# Shaping a minibinder against a WbuC cupin protein

The target is the cupin fold metalloprotein WbuC, a cupin domain-containing protein from Pseudomonadota.

Target sequence: MRVIEASELAELSARAAQLPRRRLNLNLHGEPADPVQRMVIAFEPDTYIRAHRHPAQFETFILLQGRCSLLTFAEDGAVERRIELADDATRVVEIPAGTWHSLVSGAPGTQVVEVKPGPYQPTTEADFAAWAPPEGHAAAAACRDWIRGCRIGERFNFQG

Starting minibinder, 78 residues: MTEEERKEAIEYFIAVVEDAIDDAGRAYKKPGDIEEYKAKLRELAAQLRALYNSGEPFSEEKLARARAIADKMDPYDI

A model of the two together, with the target as the first chain:
Amino acid sequence: MRVIEASELAELSARAAQLPRRRLNLNLHGEPADPVQRMVIAFEPDTYIRAHRHPAQFETFILLQGRCSLLTFAEDGAVERRIELADDATRVVEIPAGTWHSLVSGAPGTQVVEVKPGPYQPTTEADFAAWAPPEGHAAAAACRDWIRGCRIGERFNFQG
Amino acid sequence: MTEEERKEAIEYFIAVVEDAIDDAGRAYKKPGDIEEYKAKLRELAAQLRALYNSGEPFSEEKLARARAIADKMDPYDI
Repeated sequence: MRVIEASELAELSARAAQLPRRRLNLNLHGEPADPVQRMVIAFEPDTYIRAHRHPAQFETFILLQGRCSLLTFAEDGAVERRIELADDATRVVEIPAGTWHSLVSGAPGTQVVEVKPGPYQPTTEADFAAWAPPEGHAAAAACRDWIRGCRIGERFNFQG
Repeated sequence: MTEEERKEAIEYFIAVVEDAIDDAGRAYKKPGDIEEYKAKLRELAAQLRALYNSGEPFSEEKLARARAIADKMDPYDI
């Protein structure tokens, strides 16, 4: 049995806020081969999550604390759905395999639980959205800010 | 990207890999030797720093090489 205390979750967010990526995972599964991946993701408002897909894996997101937005995109990058996760609103969302998506934190200390099938599969370049700047790119902050404010049908313009 | 932006991107990759060394045993633990995982990250950081300090211009090719090194940091191994 594994019990995650509130102090451990608080430490996770405090550390995430100090990291260059402003995010940190706490994996509950013991190894990459586990048939079910489960993790706590701590991420901050300035975290950039590049839009991506998992061709063979669904993902369930459960809000633990804070608030965030889940966005889904068409193949060409147009926003299809925007789901706001918050204590007094939606707390749970599941996206099917192959869905282009990203998240953006709306509050310091935001945490979600992510569940998806195993085994672990790293995301390859083909499964990152070509219209989204790669992590570390100068345009990444602008893309994150666009994800925070974008509406259904809008696209981000990235020149590479 | 400008040459300065490519330089900053490589600095970012170095920071990401080096800070992950301290978290390898805190955020994600594998059965076995955590020191082996830290040694992998130190090697990747050393490769990034050698490329950064090579004296070569911060071209698109240098950035692509740096990204390829950073991508060897498997998030699962942290």

Nothing here is measured: all structures and effects on binding are computed predictions.

## The binder's loops

Binder K29, in the loop after helix 1, has no lasting contact with the target. Does K29P compromise predicted binding?

Result: It doesn't; it strengthens it, and K29P is carried forward. P29 rests against target G30. Binder R26 gives up a salt bridge to target E11 but gains contact with target L26 and a backbone-to-backbone hydrogen bond with target N27. Proline's rigidity may hold the loop in a shape that fits here.

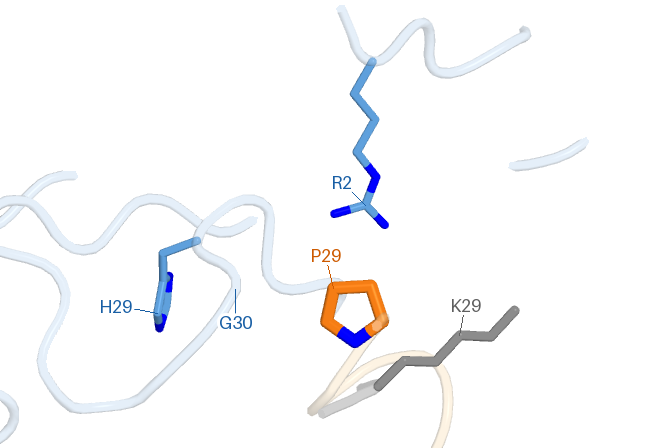
K29P near target R2, H29 and G30, with the old side chain gray, the new one orange and target residues blue. These views use one predicted model apiece and draw its polar contacts as dashes; some don't hold up in repeat predictions, and the text doesn't count them.

Binder P75, in the tail loop, lies against target Y120. Is the P75R variant predicted to bind more strongly than the running best, or more weakly?

Result: Neither; it comes out about equal, and P75 stays. The arginine only grazes target Y120. Gains elsewhere, including hydrogen bonds from binder D77 to target N27 and H29, may offset contacts lost along helix 1.

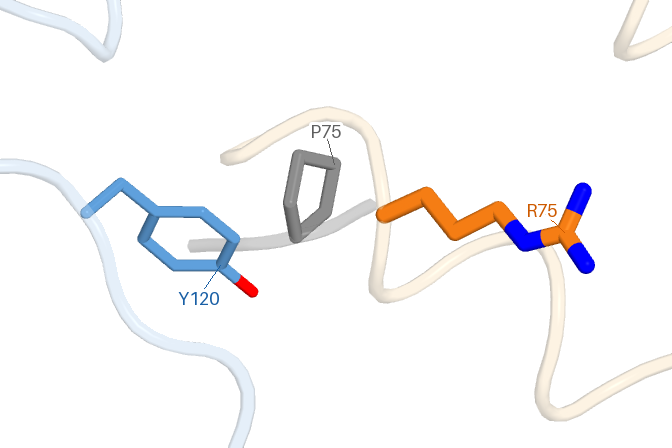
P75R beside target Y120.

## Along helix 1

Binder Y12 sits against target P20, E135 and G136 and hydrogen-bonds to E135. Is Y12F a neutral change for modelled binding?

Result: Yes, roughly neutral, and Y12 stays. Phenylalanine touches the same residues without the hydrogen bond, suggesting that the ring matters more than the hydroxyl.

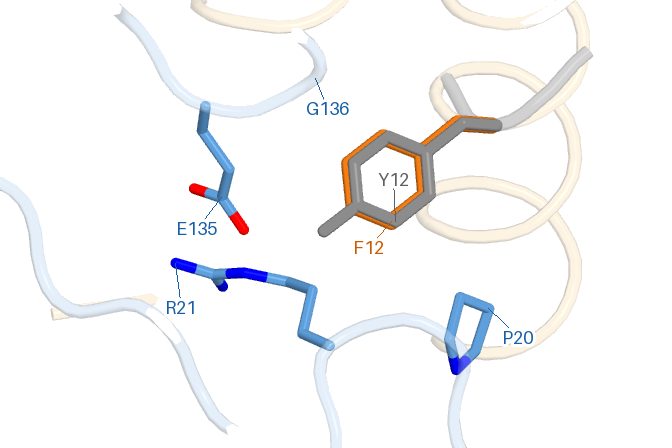
Y12F among target P20, R21, E135 and G136.

Binder E5, early in the helix, touches target A138. Which label fits E5W: beneficial, detrimental or neutral?

Result: Detrimental, with a large predicted loss. Tryptophan contacts target H137 as well as A138, and binder D77 gains a hydrogen bond to target T123. These added contacts do not explain the drop.

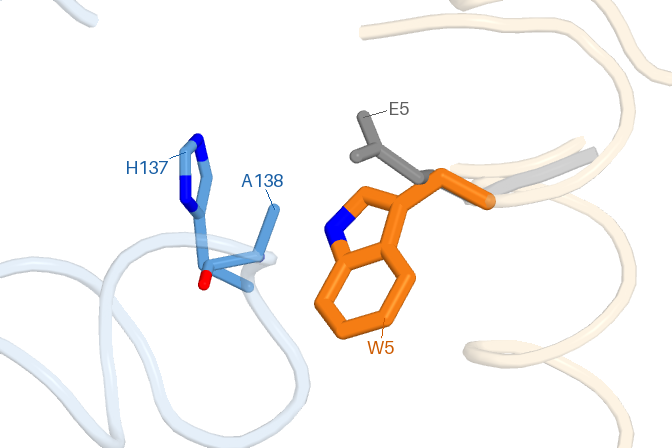
E5W next to target H137 and A138.

Near the helix's other end, binder R26 leans on target L24 and L26 and pairs its backbone with that of target N27. If R26M were made, would binding suffer?

Result: Yes, binding is expected to suffer. Methionine touches target L12 and L24, but the L26 contact and N27 pairing disappear, as does binder D19's backbone hydrogen bond to target R15. The new hydrophobic contact apparently cannot make up for these losses.

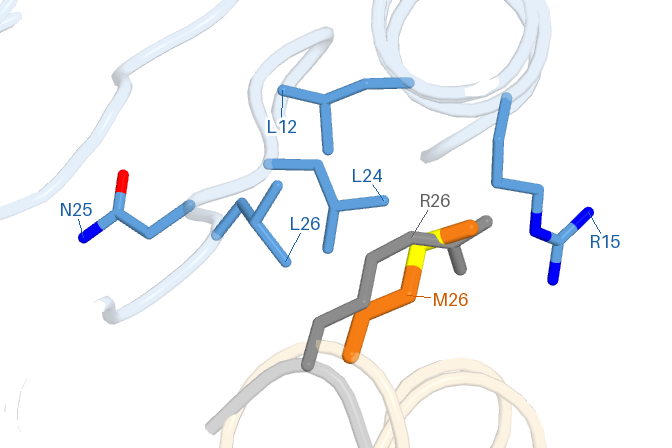
R26M with target L12, R15, L24, N25 and L26.

Binder D23 forms a salt bridge with target R15 and nestles against both R15 and L24. Does D23G undermine what the running best does well?

Result: Yes, predicted binding falls sharply. Glycine makes no stable contact. Binder D19 also loses its bond to target R15, and binder R26 its hold on target L26 and N27. Losing the salt bridge probably hurts, and glycine's flexibility may loosen the helix too.

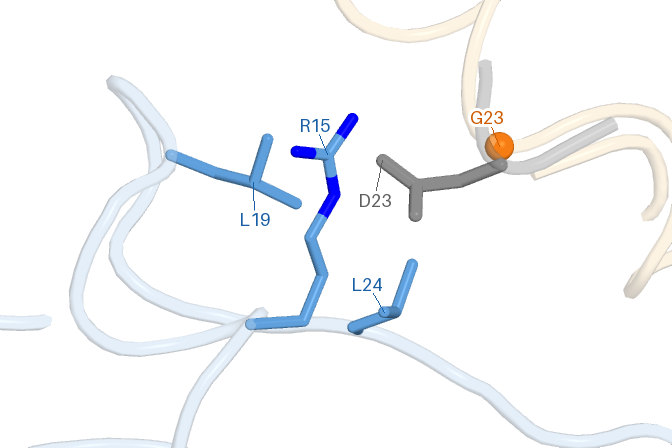
D23G near target R15, L19 and L24.

Back at binder Y12, the ring covers target P20, E135 and G136. Does Y12R compromise binding?

Result: Yes, severely in the prediction, and the binder can no longer be placed reliably on the target. Arginine could in principle pair with target E135, but a flexible, charged chain seems a poor substitute for an aromatic ring.

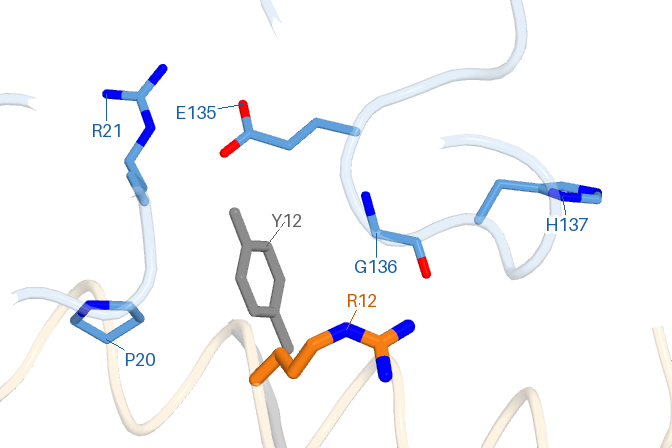
Y12R laid onto the earlier design's pose, with target P20, R21, E135, G136 and H137.

The next trial combines Y12F, F13L, V16P and D19N. Binder Y12, V16 and D19 all touch target P20, with V16 also reaching target R21, while binder F13 skims target E135 and G136. Is this variant a stronger binder than the running best, or a weaker one?

Result: It is predicted to be far weaker, with no trustworthy bound arrangement. V16P is a plausible culprit, since proline disrupts hydrogen bonding in mid-helix. Y12F is tolerated alone, but the other mutations' effects cannot be separated.

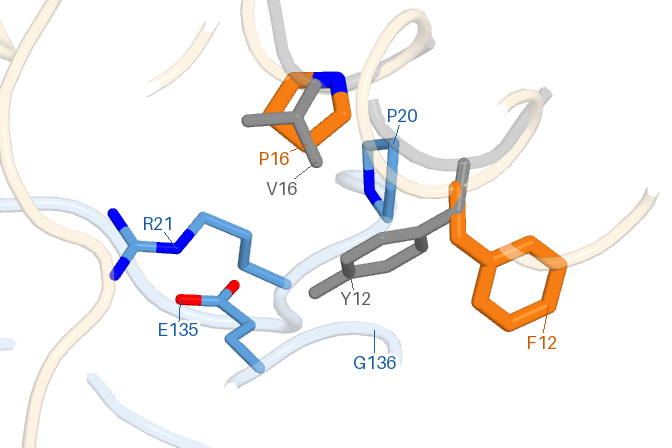
Y12F and V16P laid onto the earlier design's pose, with target P20, R21, E135 and G136.

Y12S puts a small side chain in place of the binder ring that meets target P20, E135 and G136. Is it neutral as far as binding goes?

Result: No, it is computed to be highly detrimental, and the binder's placement is uncertain. Serine offers a hydroxyl but little surface. Taken with phenylalanine and arginine, it suggests that this position needs an aromatic ring.

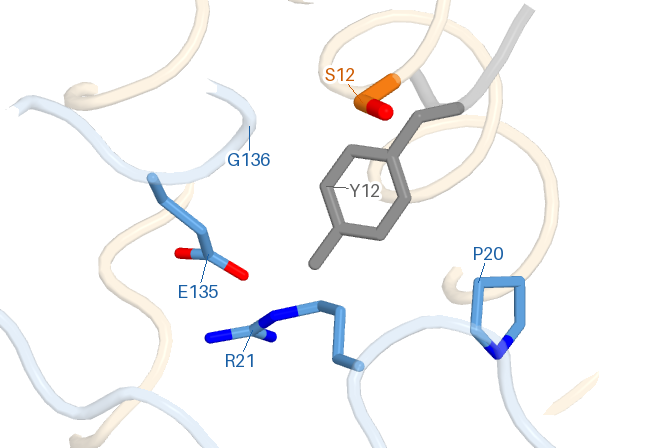
Y12S with target P20, R21, E135 and G136.

R26E reverses the charge of the binder residue that contacts target L24, L26 and N27. Is its predicted effect beneficial, detrimental or neutral?

Result: Detrimental. Glutamate only brushes target residues L24 through N27, and binder D19 loses its bond to target R15. Target E31 gains a salt bridge with binder K30 but also sits near the like-charged binder D33. A shorter, acidic chain probably suits the target's leucines poorly.

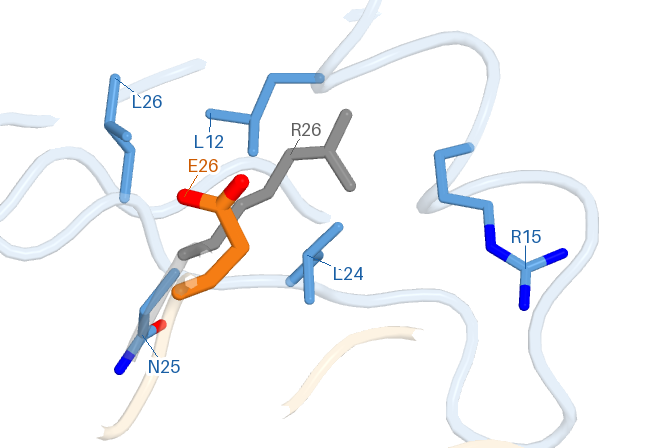
R26E with target L12, R15, L24, N25 and L26.

## Around target Y120, E135 and L26

Binder P75 still rests on target Y120. If P75M were made, would binding suffer?

Result: No, it is predicted to hold steady, and P75 stays. Methionine finds no consistent partner, so the proline's contact with target Y120 appears dispensable.

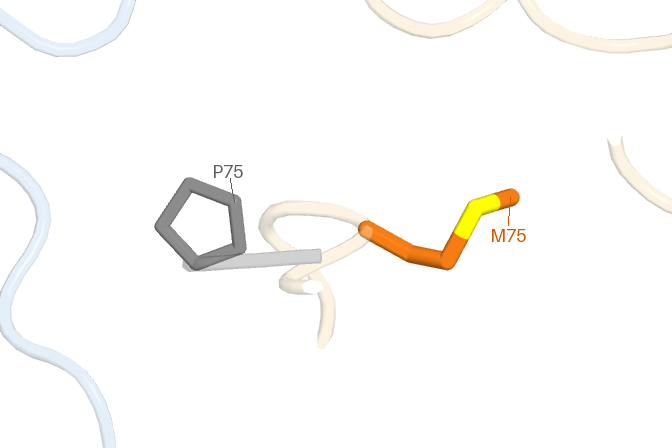
P75M with the old binder laid onto the new pose and no target residue close enough to draw.

Binder F13, on helix 1, makes only glancing contact with target E135 and G136. Does F13R undermine the running best?

Result: Yes, modelled binding is much weaker. Arginine hardly reaches target E135. Binder V16 loses contact with target P20, and hydrogen bonds vanish from binder D19 to target R15 and from binder R67 to target E135. Such scattered losses suggest that F13 supports the binder's own shape.

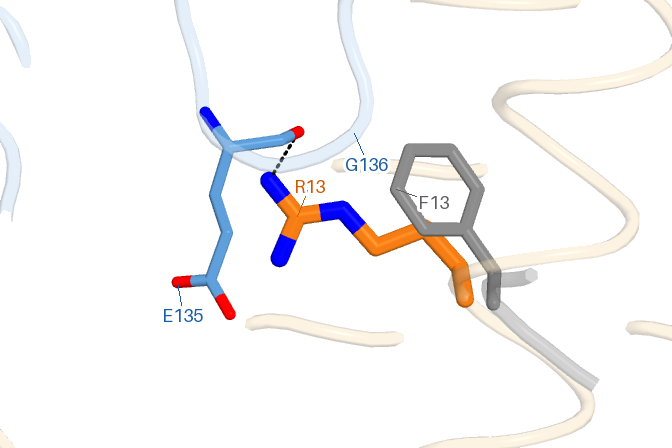
F13R near target E135 and G136.

R26V puts a short, branched side chain where binder R26 meets target L24, L26 and N27. Does it compromise binding?

Result: Yes, predicted binding is compromised. Valine keeps only the contact with target L26. Like methionine and glutamate, it loses the backbone pairing with target N27 and binder D19's bond to target R15, which may be their shared weakness.

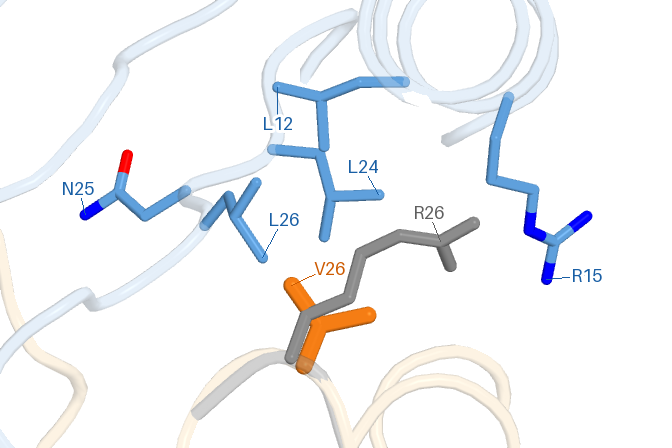
R26V with target L12, R15, L24, N25 and L26.

## The chain ends and helix 3

This trial combines M1S, A27H, Y28F and P75V. Binder M1, Y28 and P75 touch target H137, P32 and Y120 respectively, while binder A27 makes a backbone hydrogen bond to target N27. Is the variant expected to bind more strongly or more weakly?

Result: Neither; it is about equivalent and is not kept. Binder S1 disengages, F28 retains target P32, and binder H27 and V75 switch to hydrogen bonds with target N25. Binder D77 gains a salt bridge to target R23. Gains and losses may cancel.

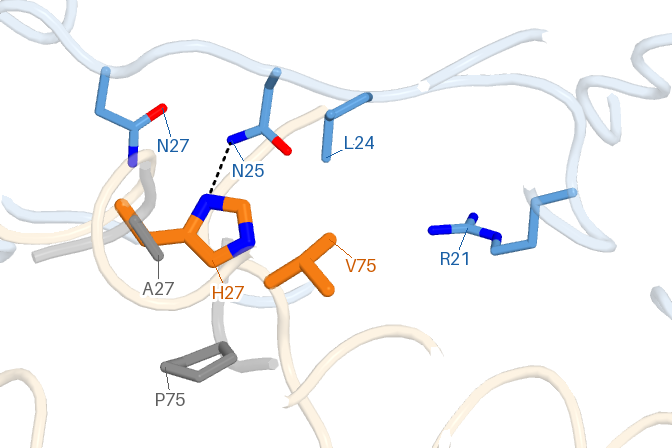
P75V and A27H with the old binder laid onto the new pose, near target R21, L24, N25 and N27.

On helix 3, binder R67 lies against target P134 and hydrogen-bonds to the backbone of target E135. Is R67M a neutral change?

Result: Yes, it is predicted to be neutral, and R67 stays. Methionine keeps the P134 contact, while binder F13 settles against target E135 and G136. The lost hydrogen bond seems minor or compensated.

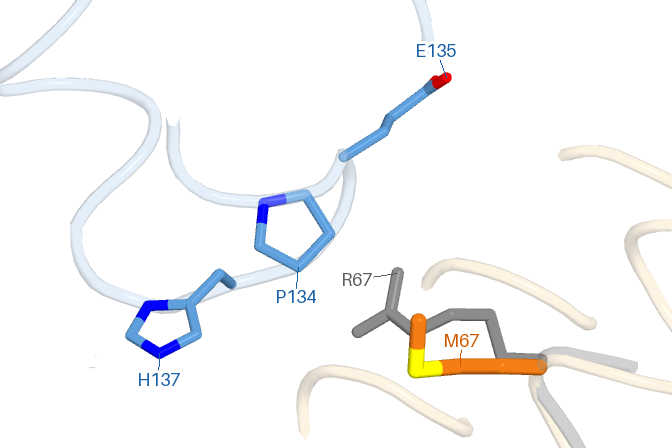
R67M beside target P134, E135 and H137.

## Helix 1 and the target's L24–N27 strand

Binder A27 ends helix 1 with a backbone hydrogen bond to target N27. Which label fits A27L: beneficial, detrimental or neutral?

Result: Beneficial for predicted binding, so A27L joins K29P in the running best. Leucine keeps that bond, and the gains appear in the tail. Binder D77 forms a salt bridge with target R23, while binder I78 touches target F128 and makes a backbone hydrogen bond to target K116. The larger side chain may help position the tail.

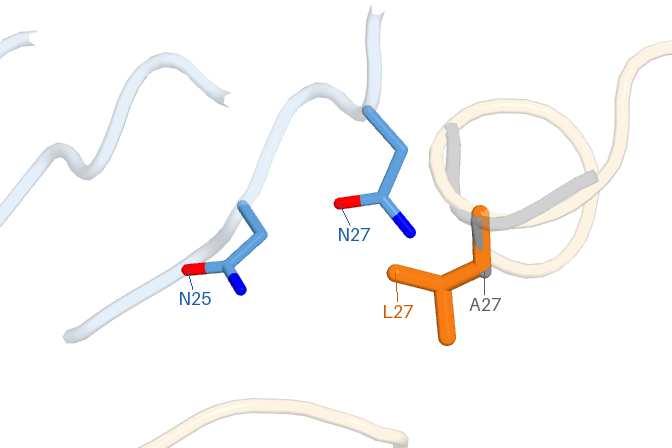
A27L beside target N25 and N27.

Now D19S, R26Y, N53D and Y76H arrive together. Binder D19 contacts target R15 and P20, and binder R26 holds target L24, L26 and N27 while lying near the like-charged R15. Binder N53, on helix 2, has no regular target partner, and binder Y76 touches target N27, H29, P32 and Y120. Does this set undermine the running best?

Result: No, it builds on it, improving predicted binding, and all four are kept. Binder Y26 spans target L12, L24 and L26 while preserving the N27 pairing. Binder S19 keeps the old contacts and D53 remains unengaged. Binder H76 retains only target P32 and Y120, and binder I78 loses its bond to target K116. Better leucine coverage and less charge repulsion may help, but no single mutation can be credited.

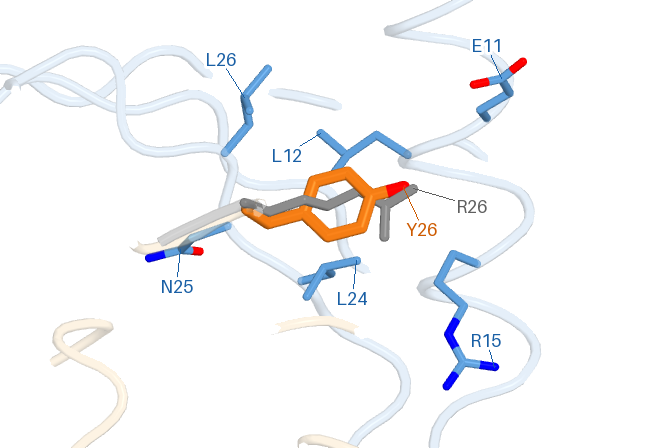
R26Y with target E11, L12, R15, L24, N25 and L26.

## The whole interface

The overall best carries D19S, R26Y, A27L, K29P, N53D and Y76H. It is predicted to bind far better than the start, with a confidently modelled interface.

Final sequence: MTEEERKEAIEYFIAVVESAIDDAGYLYPKPGDIEEYKAKLRELAAQLRALYDSGEPFSEEKLARARAIADKMDPHDI

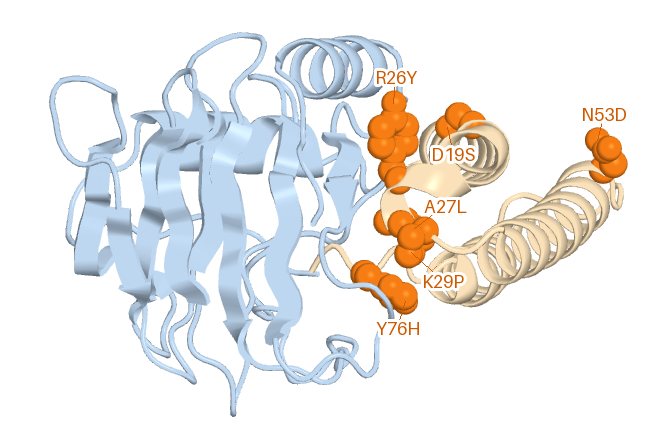
The final complex, with the target pale blue, the binder pale orange and side chains that differ from the start as orange spheres.

The predictions favor an intact helix 1 as the main binding surface. On the binder, that means an aromatic ring at 12 against target P20, E135 and G136, phenylalanine at 13, and aspartate at 23 to pair with target R15. Binder position 26 does best when it covers the target's leucines and preserves the backbone bond to target N27, as arginine and tyrosine do, though tyrosine is tested only in combination. Leucine at 27 and proline at 29 each help, while positions 67 and 75 tolerate the substitutions tried.

The predictions argue against tryptophan at binder position 5, serine or arginine at 12, arginine at 13, glycine at 23, and methionine, glutamate or valine at 26. Proline is probably best kept out of the middle of helix 1.